Substitutions in a minibinder designed against a Bacillales serine protease

The target was a serine protease from Bacillales.

Target sequence: MNYFILSQDDRISNAVEPIGLAQVIKKELLTVERMEELEDIDRQFPVLNKHDNDYIDFIAKPIALLADPVKQLVEKYEPRLPIKPVILMEQAKLKQVLYWLIIPPQVACLSAQTEFHLDGTLKKLVIDEALAAPYTIFKIAGIKEDYLIVNIELAESILRRAFRGIRLLKVQTEGTWNATFSGTDCSISYN

Starting binder sequence: MEEVLKKIKEAYEKKGGKMSKKEVKDLLKELLTEEQYDIVKDDIKRVGNPFNFVEQIIKQKFNQ

This is the structural model for those sequences.
């Protein structure tokens, strides 16, 4: 199974930027254990004034926000994924746009082939395919990087829809190469 | 769909700017067709009852 990092396309220089969001919605609240605290938070934020703000389909910072068409697609693959609304407000134009924050599972799926630099940042990310297999969209436990991972089915669906402002970066997996079974003459190949 | 949004805003104003979750649900069932309500019902449950969130759900689902 192939996996991809869902990331923001930073070649779009006028992407909308929420103001004050990181101070209100701490990343620690984005867990199953604490997500109910989000219900008491006003999730409306102004945006940085730009000449022509681009309301791209995926915003990565300060937290991952999905435009509604991306959220609808993700829901088809993970209908029980916790999702909360966020409104971004461009007051000078009297414009408001709804985005969705998600609370994906934190998955301990690092392969032993994963390598870290001395400062604890990733040098080589390798996902253990068997540990990641139950998940369609998830985060990786045990790394400093705040990557959002999608499986190949969701990644291909994203690509077919030509969403704006999304990049998918392939992640190396611990694929078992051919396994030979005694007594059946069958081979199982994994990448 | 501008007419629906106008009626929603008028309903909020009549109630002092706030409506309960049940009031919003009942209003949307009255103003939308059954098919239209089915399109938005799950998202409305998630956003609760602030007018700005209800307005944006209607606009985004029906291309307003």
């Amino acid at each position: 199974m192939n996996y991809f990092i869902l990331s923001q396309d930073d070649r779009i220089s006028n992407a909308v930027e929420p103001i004050g969001l990181a101070q209100v919605i701490k990343k620690e609240l984005l867990t199953v254990e604490r997500m109910e605290e989000l219900e008491d938070i006003d999730r409306q934020f102004p945006v940085l004034n730009k000449h022509d703000n681009d309301y791209i389909d995926f915003i990565a910072k300060p937290i991952a926000l999905l435009a509604d068409p991306v959220k609808q697609l993700v829901e088809k693959y993970e209908p029980r994924l916790p999702i909360k609304p966020v409104i971004l407000m461009e007051q000078a134009k009297l414009k408001q746009v709804l985005y969705w924050l998600i609370i994906p599972p934190q998955v301990a799926c690092l392969s032993a082939q994963t390598e870290f630099h001395l400062d604890g940042t990733l040098k080589k990310l390798v996902i253990d395919e068997a540990l990641a297999a139950p998940y369609t969209i998830f985060k990786i436990a045990g790394i400093k990087e705040d990557y959002l991972i999608v499986n190949i089915e969701l990644a291909e669906s994203i690509l077919r829809r030509a969403f704006r402002g999304i990049r998918l970066l392939k992640v190396q997996t611990e694929g078992t190469w051919n396994a030979t079974f005694s007594g059946t003459d069958c081979s199982i190949s994994y990448n | 769909m501008e007419e629906v949004l106008k009626k929603i805003k008028e309903a909020y104003e009549k109630k002092g700017g706030k409506m309960s979750k049940k009031e919003v649900k009942d209003l949307l069932k009255e103003l939308l067709t059954e098919e239209q309500y089915d399109i938005v019902k799950d998202d409305i449950k998630r956003v609760g009852n602030p007018f700005n969130f209800v307005e944006q759900i209607i606009k985004q689902k029906f291309n307003q």

All structures and changes in binding described here were computed predictions, not measurements.

The first candidate changed binder Lys61 to Ile, removing a salt bridge to target Asp68 and a positive charge near target Lys71. Predicted binding was weaker than for the starting sequence, which remained the parent sequence. The complex could not be modelled reliably, but the salt bridge probably outweighed the nearby repulsion.

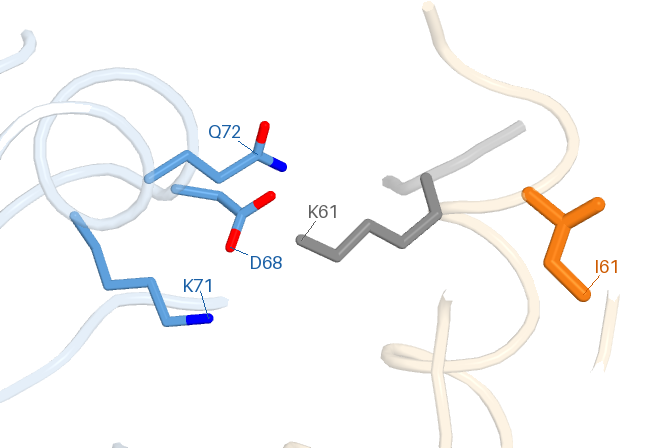
Lys61 to Ile near target Asp68, Lys71 and Gln72, with the old side chain gray, the new one orange and target residues blue. Each close-up shows one of several predicted models, with close polar atoms joined by dashes; a bond that most other predictions lack is treated as absent in the text.

Binder Asn52, which hydrogen-bonded to target Gln44 and lay against Ile87, was changed to Thr. The candidate ranked worse and was dropped. Its placement was uncertain; the shorter, branched threonine may have been unable to reproduce the amide's hydrogen bond.

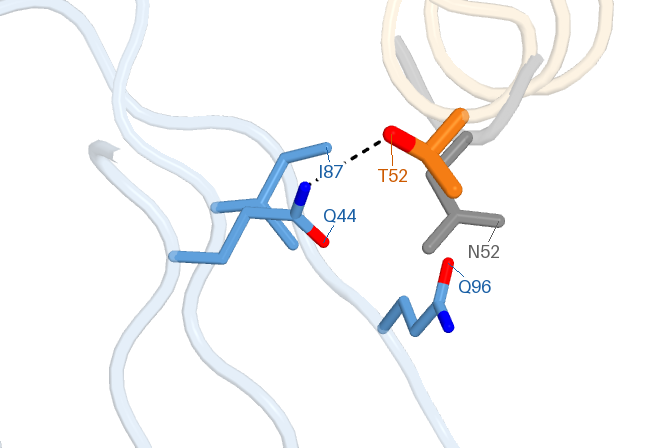
Asn52 to Thr, with target Gln44, Ile87 and Gln96.

Asp43 to Trp and Arg46 to Asp were combined in binder helix 3. The original residues formed salt bridges with target Lys71 and Glu75, respectively, and both touched Trp100. Predicted affinity decreased sharply, and neither substitution was kept. No dependable structure emerged, although losing both charge pairs and placing an acid near target Glu75 would plausibly be costly.

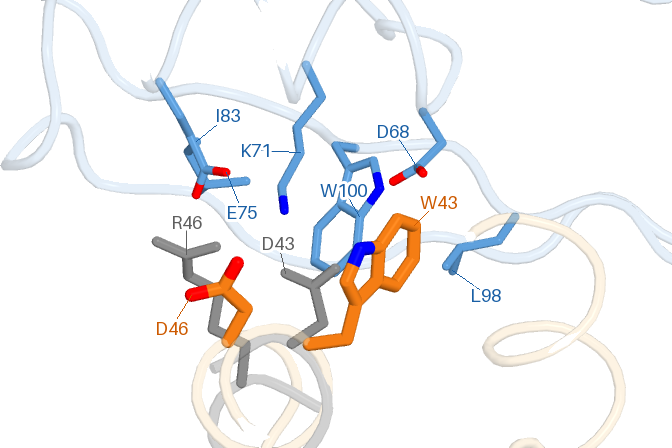
Asp43 to Trp and Arg46 to Asp overlaid on the parent's pose, near target Lys71, Glu75 and Trp100.

Another candidate paired Asp43 to Ile with Gln60 to Phe. Binder Asp43 had bridged to target Lys71, while binder Gln60 had contacted target Asp68 and Leu98 and hydrogen-bonded to the latter's backbone. The pair was predicted to destabilize the complex greatly and was discarded. The new contacts were unresolved, but neither hydrophobic side chain could have supplied those polar interactions.

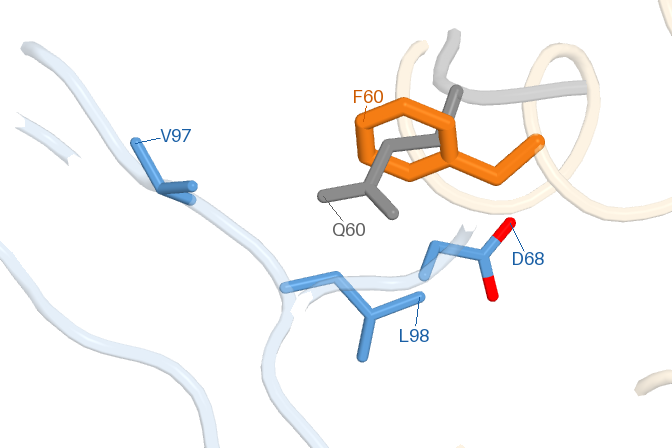
Gln60 to Phe, with target Asp68, Val97 and Leu98.

Phe53 to Leu was tested with Lys61 to Leu. Binder Phe53 had rested against target Arg43, Gln44, Pro85, Val86 and Ile87, and the lysine had paired with target Asp68. This candidate ranked far worse, leaving the parent sequence in place. Without a trustworthy model, the loss of ring packing and of the salt bridge could only be suggested as causes.

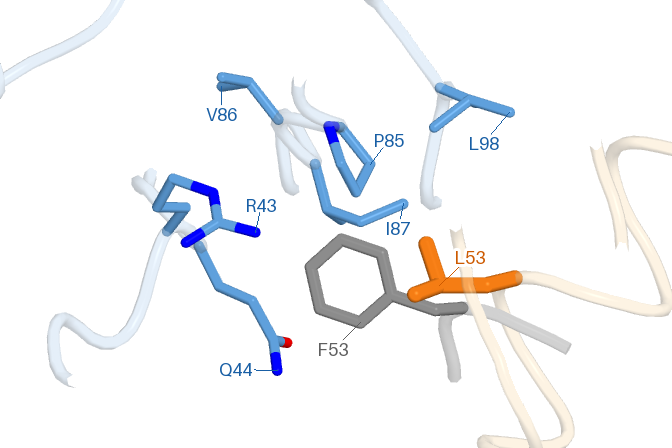
Phe53 to Leu among target Arg43, Gln44, Pro85 and Ile87.

Binder Gln60 to Lys alone replaced the amide that touched target Asp68 and bonded to the Leu98 backbone. The substitution was predicted to weaken binding and was not retained. The binder could not be positioned with confidence, but a nearby acid was evidently not enough to make lysine favorable.

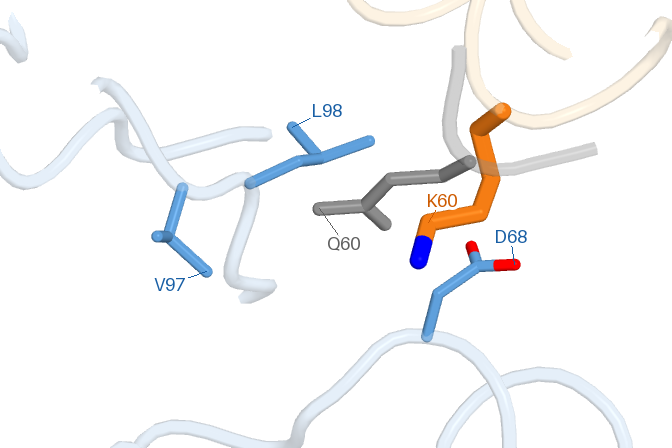
Gln60 to Lys beside target Asp68, Val97 and Leu98.

Asn52 to Asp and Phe53 to Val altered the binder's hydrogen bond partner for target Gln44 and the ring covering target Pro85 to Ile87. Predicted affinity decreased, so both were set aside. The bound geometry was unclear. Aspartate lacks the amide's hydrogen bond donor and valine covers less surface than phenylalanine, and either may have mattered.

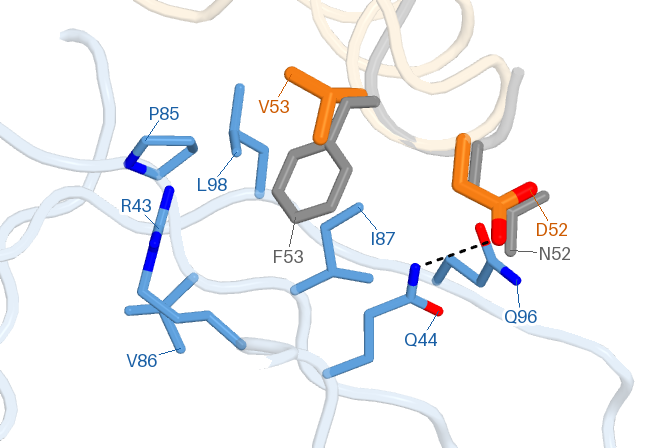
Asn52 to Asp and Phe53 to Val, with target Gln44, Pro85, Ile87 and Gln96.

Binder Asp43 to Gln was combined with Asn52 to Asp, at positions that had engaged target Lys71 and Gln44, respectively. Predicted binding was much weaker, and the parent sequence stood. No reliable arrangement was obtained. Since net charge was preserved, the result suggested that the location of each acid and amide mattered.

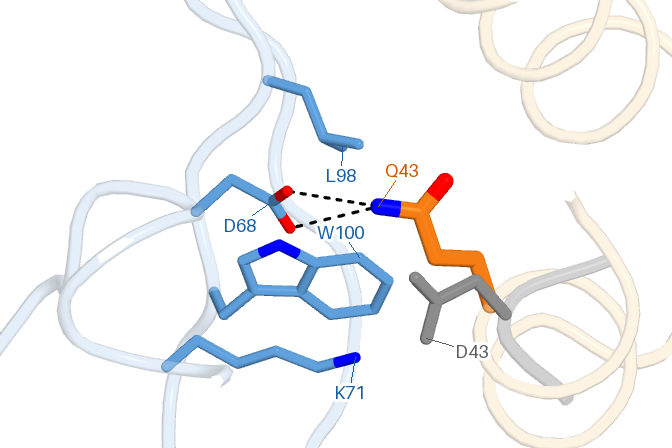
Asp43 to Gln near target Asp68, Lys71 and Trp100.

Pro50 to Asn, in a binder loop, accompanied Glu55 to Ile in helix 4. Neither original residue touched the target consistently. The candidate ranked better and became the parent sequence. Asn50 only grazed target Gln44, Ile55 made no persistent contact, and binder Gln60 lost its hydrogen bond to the target Leu98 backbone. These contacts did not explain the gain, which could not be assigned to either substitution.

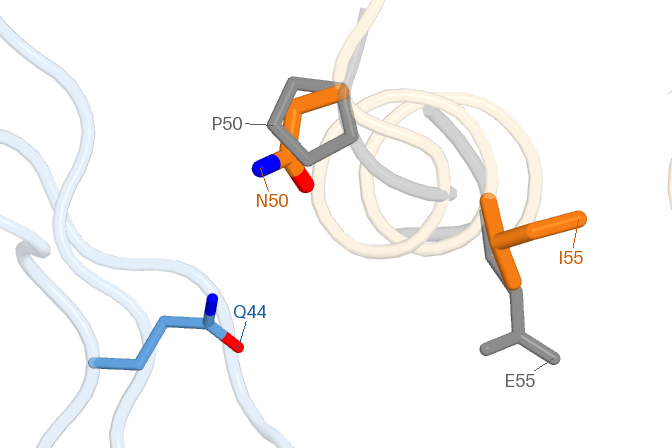
Pro50 to Asn and Glu55 to Ile, with target Gln44.

Binder Ile57, which in this parent made only marginal contact with target Leu98, was changed to Leu. Predicted affinity increased substantially, and the substitution was carried forward. Leu57 packed against Leu98, probably because branching farther from the backbone gave a better fit; leucine also suits helices well. Binder Gln60 regained its backbone hydrogen bond and traded contact with target Asp68 for Val97, while binder Asp42 approached the like-charged target Glu75.

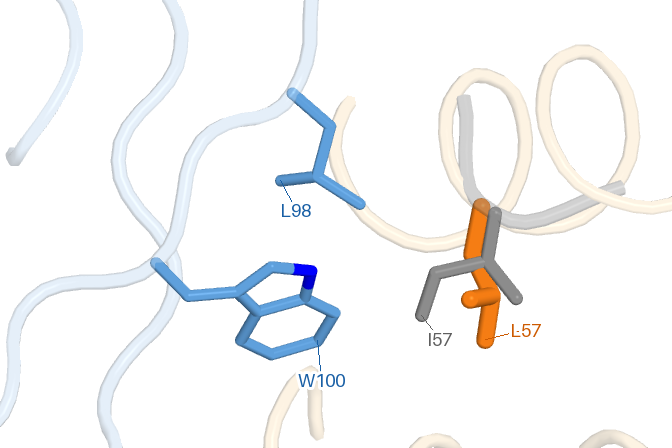
Ile57 to Leu beside target Leu98 and Trp100.

Ser20 to Thr, in a loop, and Ile44 to Gly, in helix 3, changed binder residues with no lasting target contact. Predicted binding was essentially unchanged, and the parent sequence was kept. The new residues also stayed clear of the target, consistent with the neutral result, although binder Asp42 no longer lay near target Glu75.

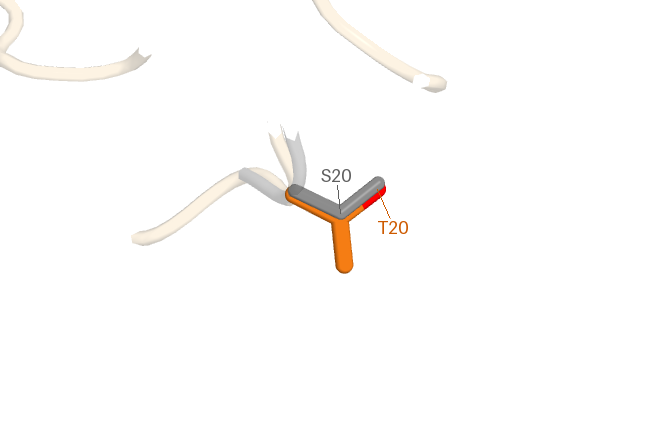
Ser20 to Thr, with no target residue close enough to draw.

Asn52 to Leu was paired with Gln56 to Tyr. In the parent, binder Asn52 hydrogen-bonded to target Gln44 and Gln96, and binder Gln56 lay against target Ile87 and Gln96. The candidate ranked worse and was rejected. Tyr56 hydrogen-bonded to Gln96 but left Ile87, Leu52 merely brushed Gln44 and Ile87, and binder Phe53 lost contact with target Gln44 and Leu98. The new bond apparently did not offset these losses.

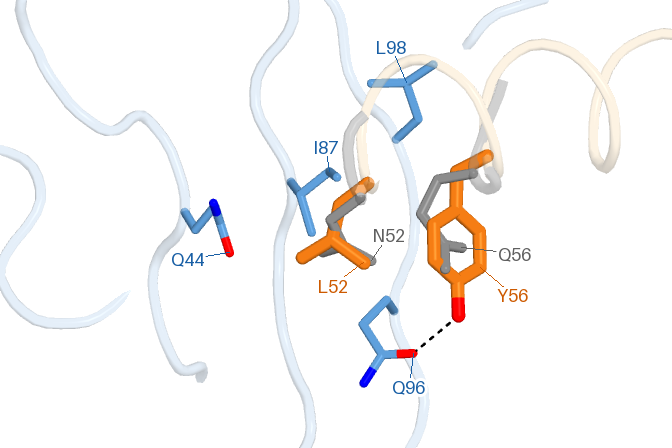
Asn52 to Leu and Gln56 to Tyr near target Gln44, Ile87 and Gln96.

Binder Asp43 to Gly and Arg46 to Met replaced the salt bridge partners of target Lys71 and Glu75. The pair was predicted to weaken binding markedly and was not adopted. Met46 packed against target Lys71, Ile83 and Trp100, whereas Gly43 scarcely reached Trp100. Binder Val47 gained contact with Trp100, but binder Asn52 and Phe53 lost some of their interactions. Nonpolar packing seemed a poor replacement for the charge pairs.

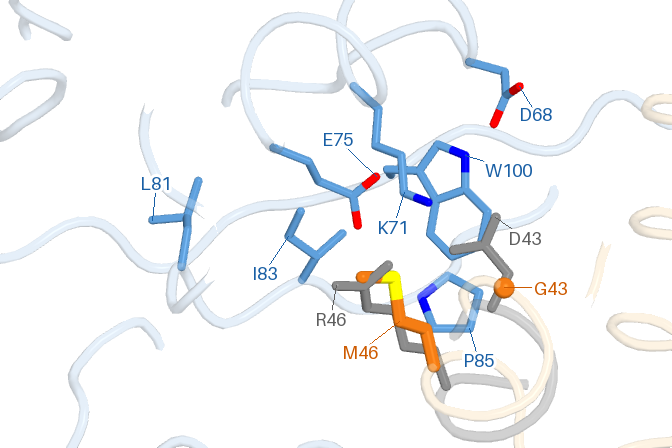
Asp43 to Gly and Arg46 to Met, with target Lys71, Glu75, Ile83 and Trp100.

Leu57 to Phe was tested with Gln60 to Val. Both original binder residues touched target Leu98, and the glutamine also bonded to its backbone and contacted Val97. The candidate ranked about the same and did not replace the parent sequence. Phe57 lay against target Trp100 and Val60 against Asp68 and Leu98, while binder Val47 and Phe53 lost contact with target Pro85 and Val86, respectively. New packing may have balanced the lost interactions.

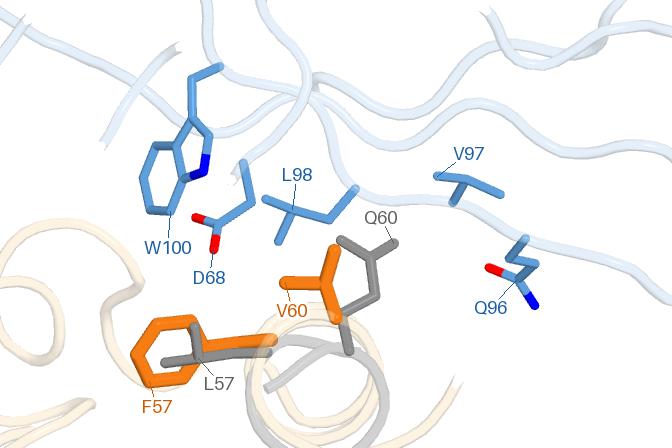
Leu57 to Phe and Gln60 to Val near target Asp68, Leu98 and Trp100.

Ile44 to Gly was next combined with Phe51 to Arg, both at binder positions lacking stable target contact. The pair was predicted to stabilize the complex and entered the parent sequence. Neither new residue engaged the target, but binder Gln60 exchanged target Val97 for Asp68 and gained a hydrogen bond to Trp100, and binder Asp42 was no longer near target Glu75. The benefit was probably indirect. The earlier neutral result with Gly44 hinted at a role for Arg51, though neither substitution was tested alone.

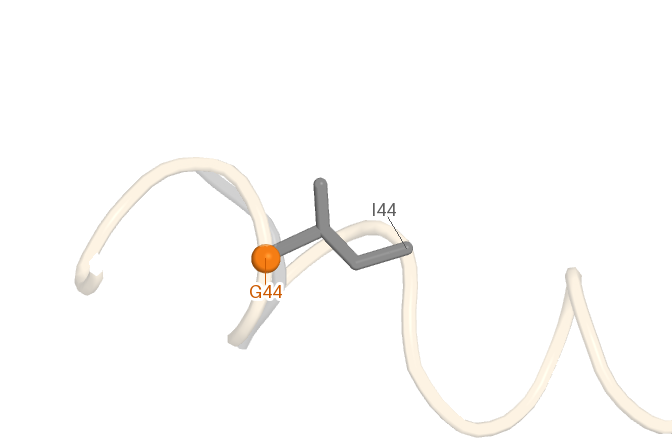
Ile44 to Gly, with no target residue near enough to show.

Arg46 to Glu was introduced with Phe53 to Met. The binder's arginine had paired with target Glu75 and touched Ile83 and Trp100, and its phenylalanine had covered target Arg43, Gln44, Pro85 to Ile87, and Leu98. Predicted affinity decreased steeply, and both were discarded. Glu46 bridged to target Lys84 instead but sat near Glu39, and Met53 retained only Arg43, Pro85 and Ile87. Binder Leu57 and Gln60 also lost contact with target Trp100, suggesting a wider disturbance.

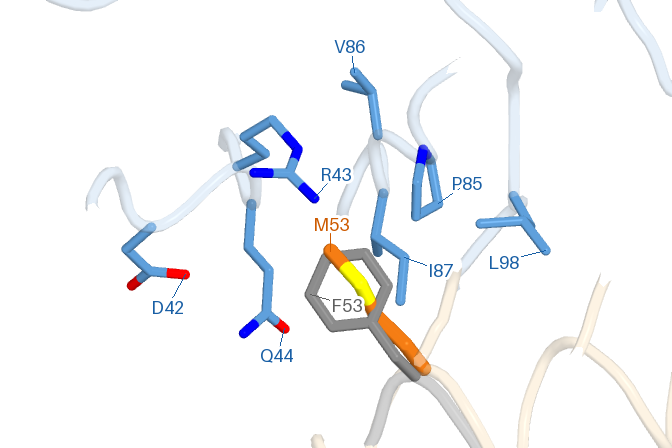
Phe53 to Met among target Arg43, Pro85, Ile87 and Leu98.

Binder Phe53 to Ile changed the residue covering that same patch, this time by itself. The candidate ranked far worse and was dropped. Ile53 reached only target Pro85 and Ile87, and binder Leu57 and Gln60 again separated from target Trp100, although binder Val47 and Gln56 gained contacts. Hydrophobicity alone appeared insufficient without the broad, flat ring.

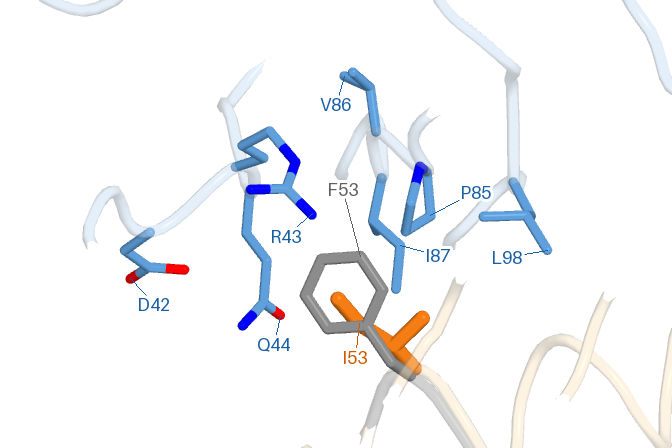
Phe53 to Ile, with target Arg43, Gln44, Pro85 and Ile87.

Binder Val47 to Trp and Asn52 to Tyr replaced a residue resting on target Pro85 and the amide bonded to target Gln44 and Gln96. Predicted binding was far weaker, and the parent sequence was retained. The model gave no dependable contacts, but one or both large rings may have crowded the interface.

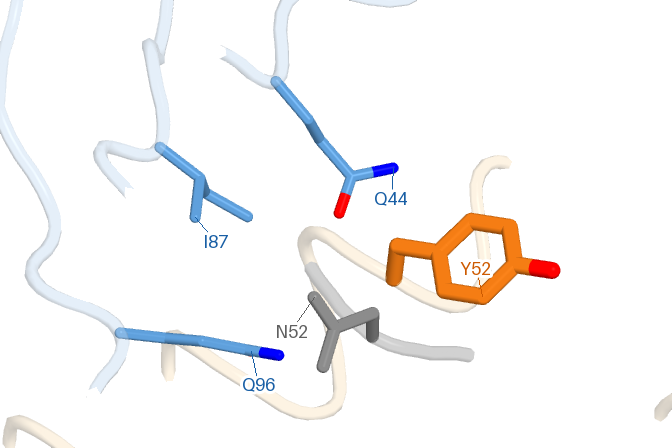
Asn52 to Tyr beside target Gln44, Ile87 and Gln96.

The best design overall carried Ile44 to Gly, Pro50 to Asn, Phe51 to Arg, Glu55 to Ile and Ile57 to Leu. It ranked far better than the starting sequence, and its interface was modelled with confidence.

Final binder sequence: MEEVLKKIKEAYEKKGGKMSKKEVKDLLKELLTEEQYDIVKDDGKRVGNNRNFVIQLIKQKFNQ

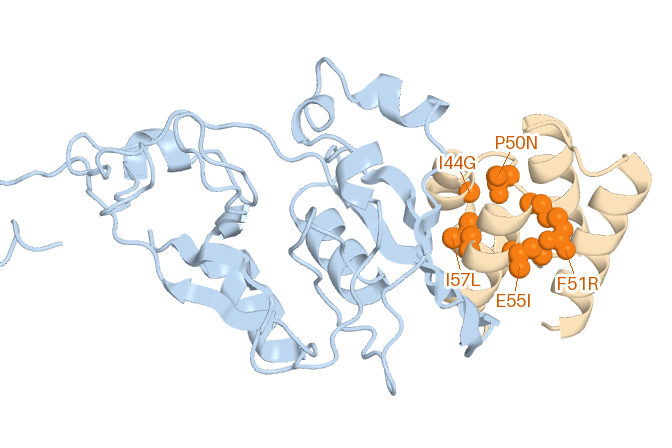
The final complex, with the target pale blue, the binder pale orange and side chains that differ from the start as orange spheres.

Against this target, the predictions favored a nonpolar center built on binder Phe53, whose ring spanned the target strand around Pro85 and Ile87, and binder Leu57, which suited target Leu98 and Trp100 better than isoleucine did. Binder Val47 and Gln56 added packing, though neither was varied alone. Around this center they favored an Asn52 amide for target Gln44 and Gln96, and complementary charges, with binder Asp43, Arg46 and Lys61 facing target Lys71, Glu75 and Asp68, respectively. The evidence for positions 43 and 46 came only from paired substitutions. Binder Gln60 supplied hydrogen bonds, but valine was tolerated there alongside Phe57.

The predictions disfavored aliphatic residues at binder position 53, replacement of Asn52, lysine at position 60, and candidates that removed or reversed the paired charges. Some substitutions outside the contact surface also increased predicted affinity, for reasons the contacts did not establish.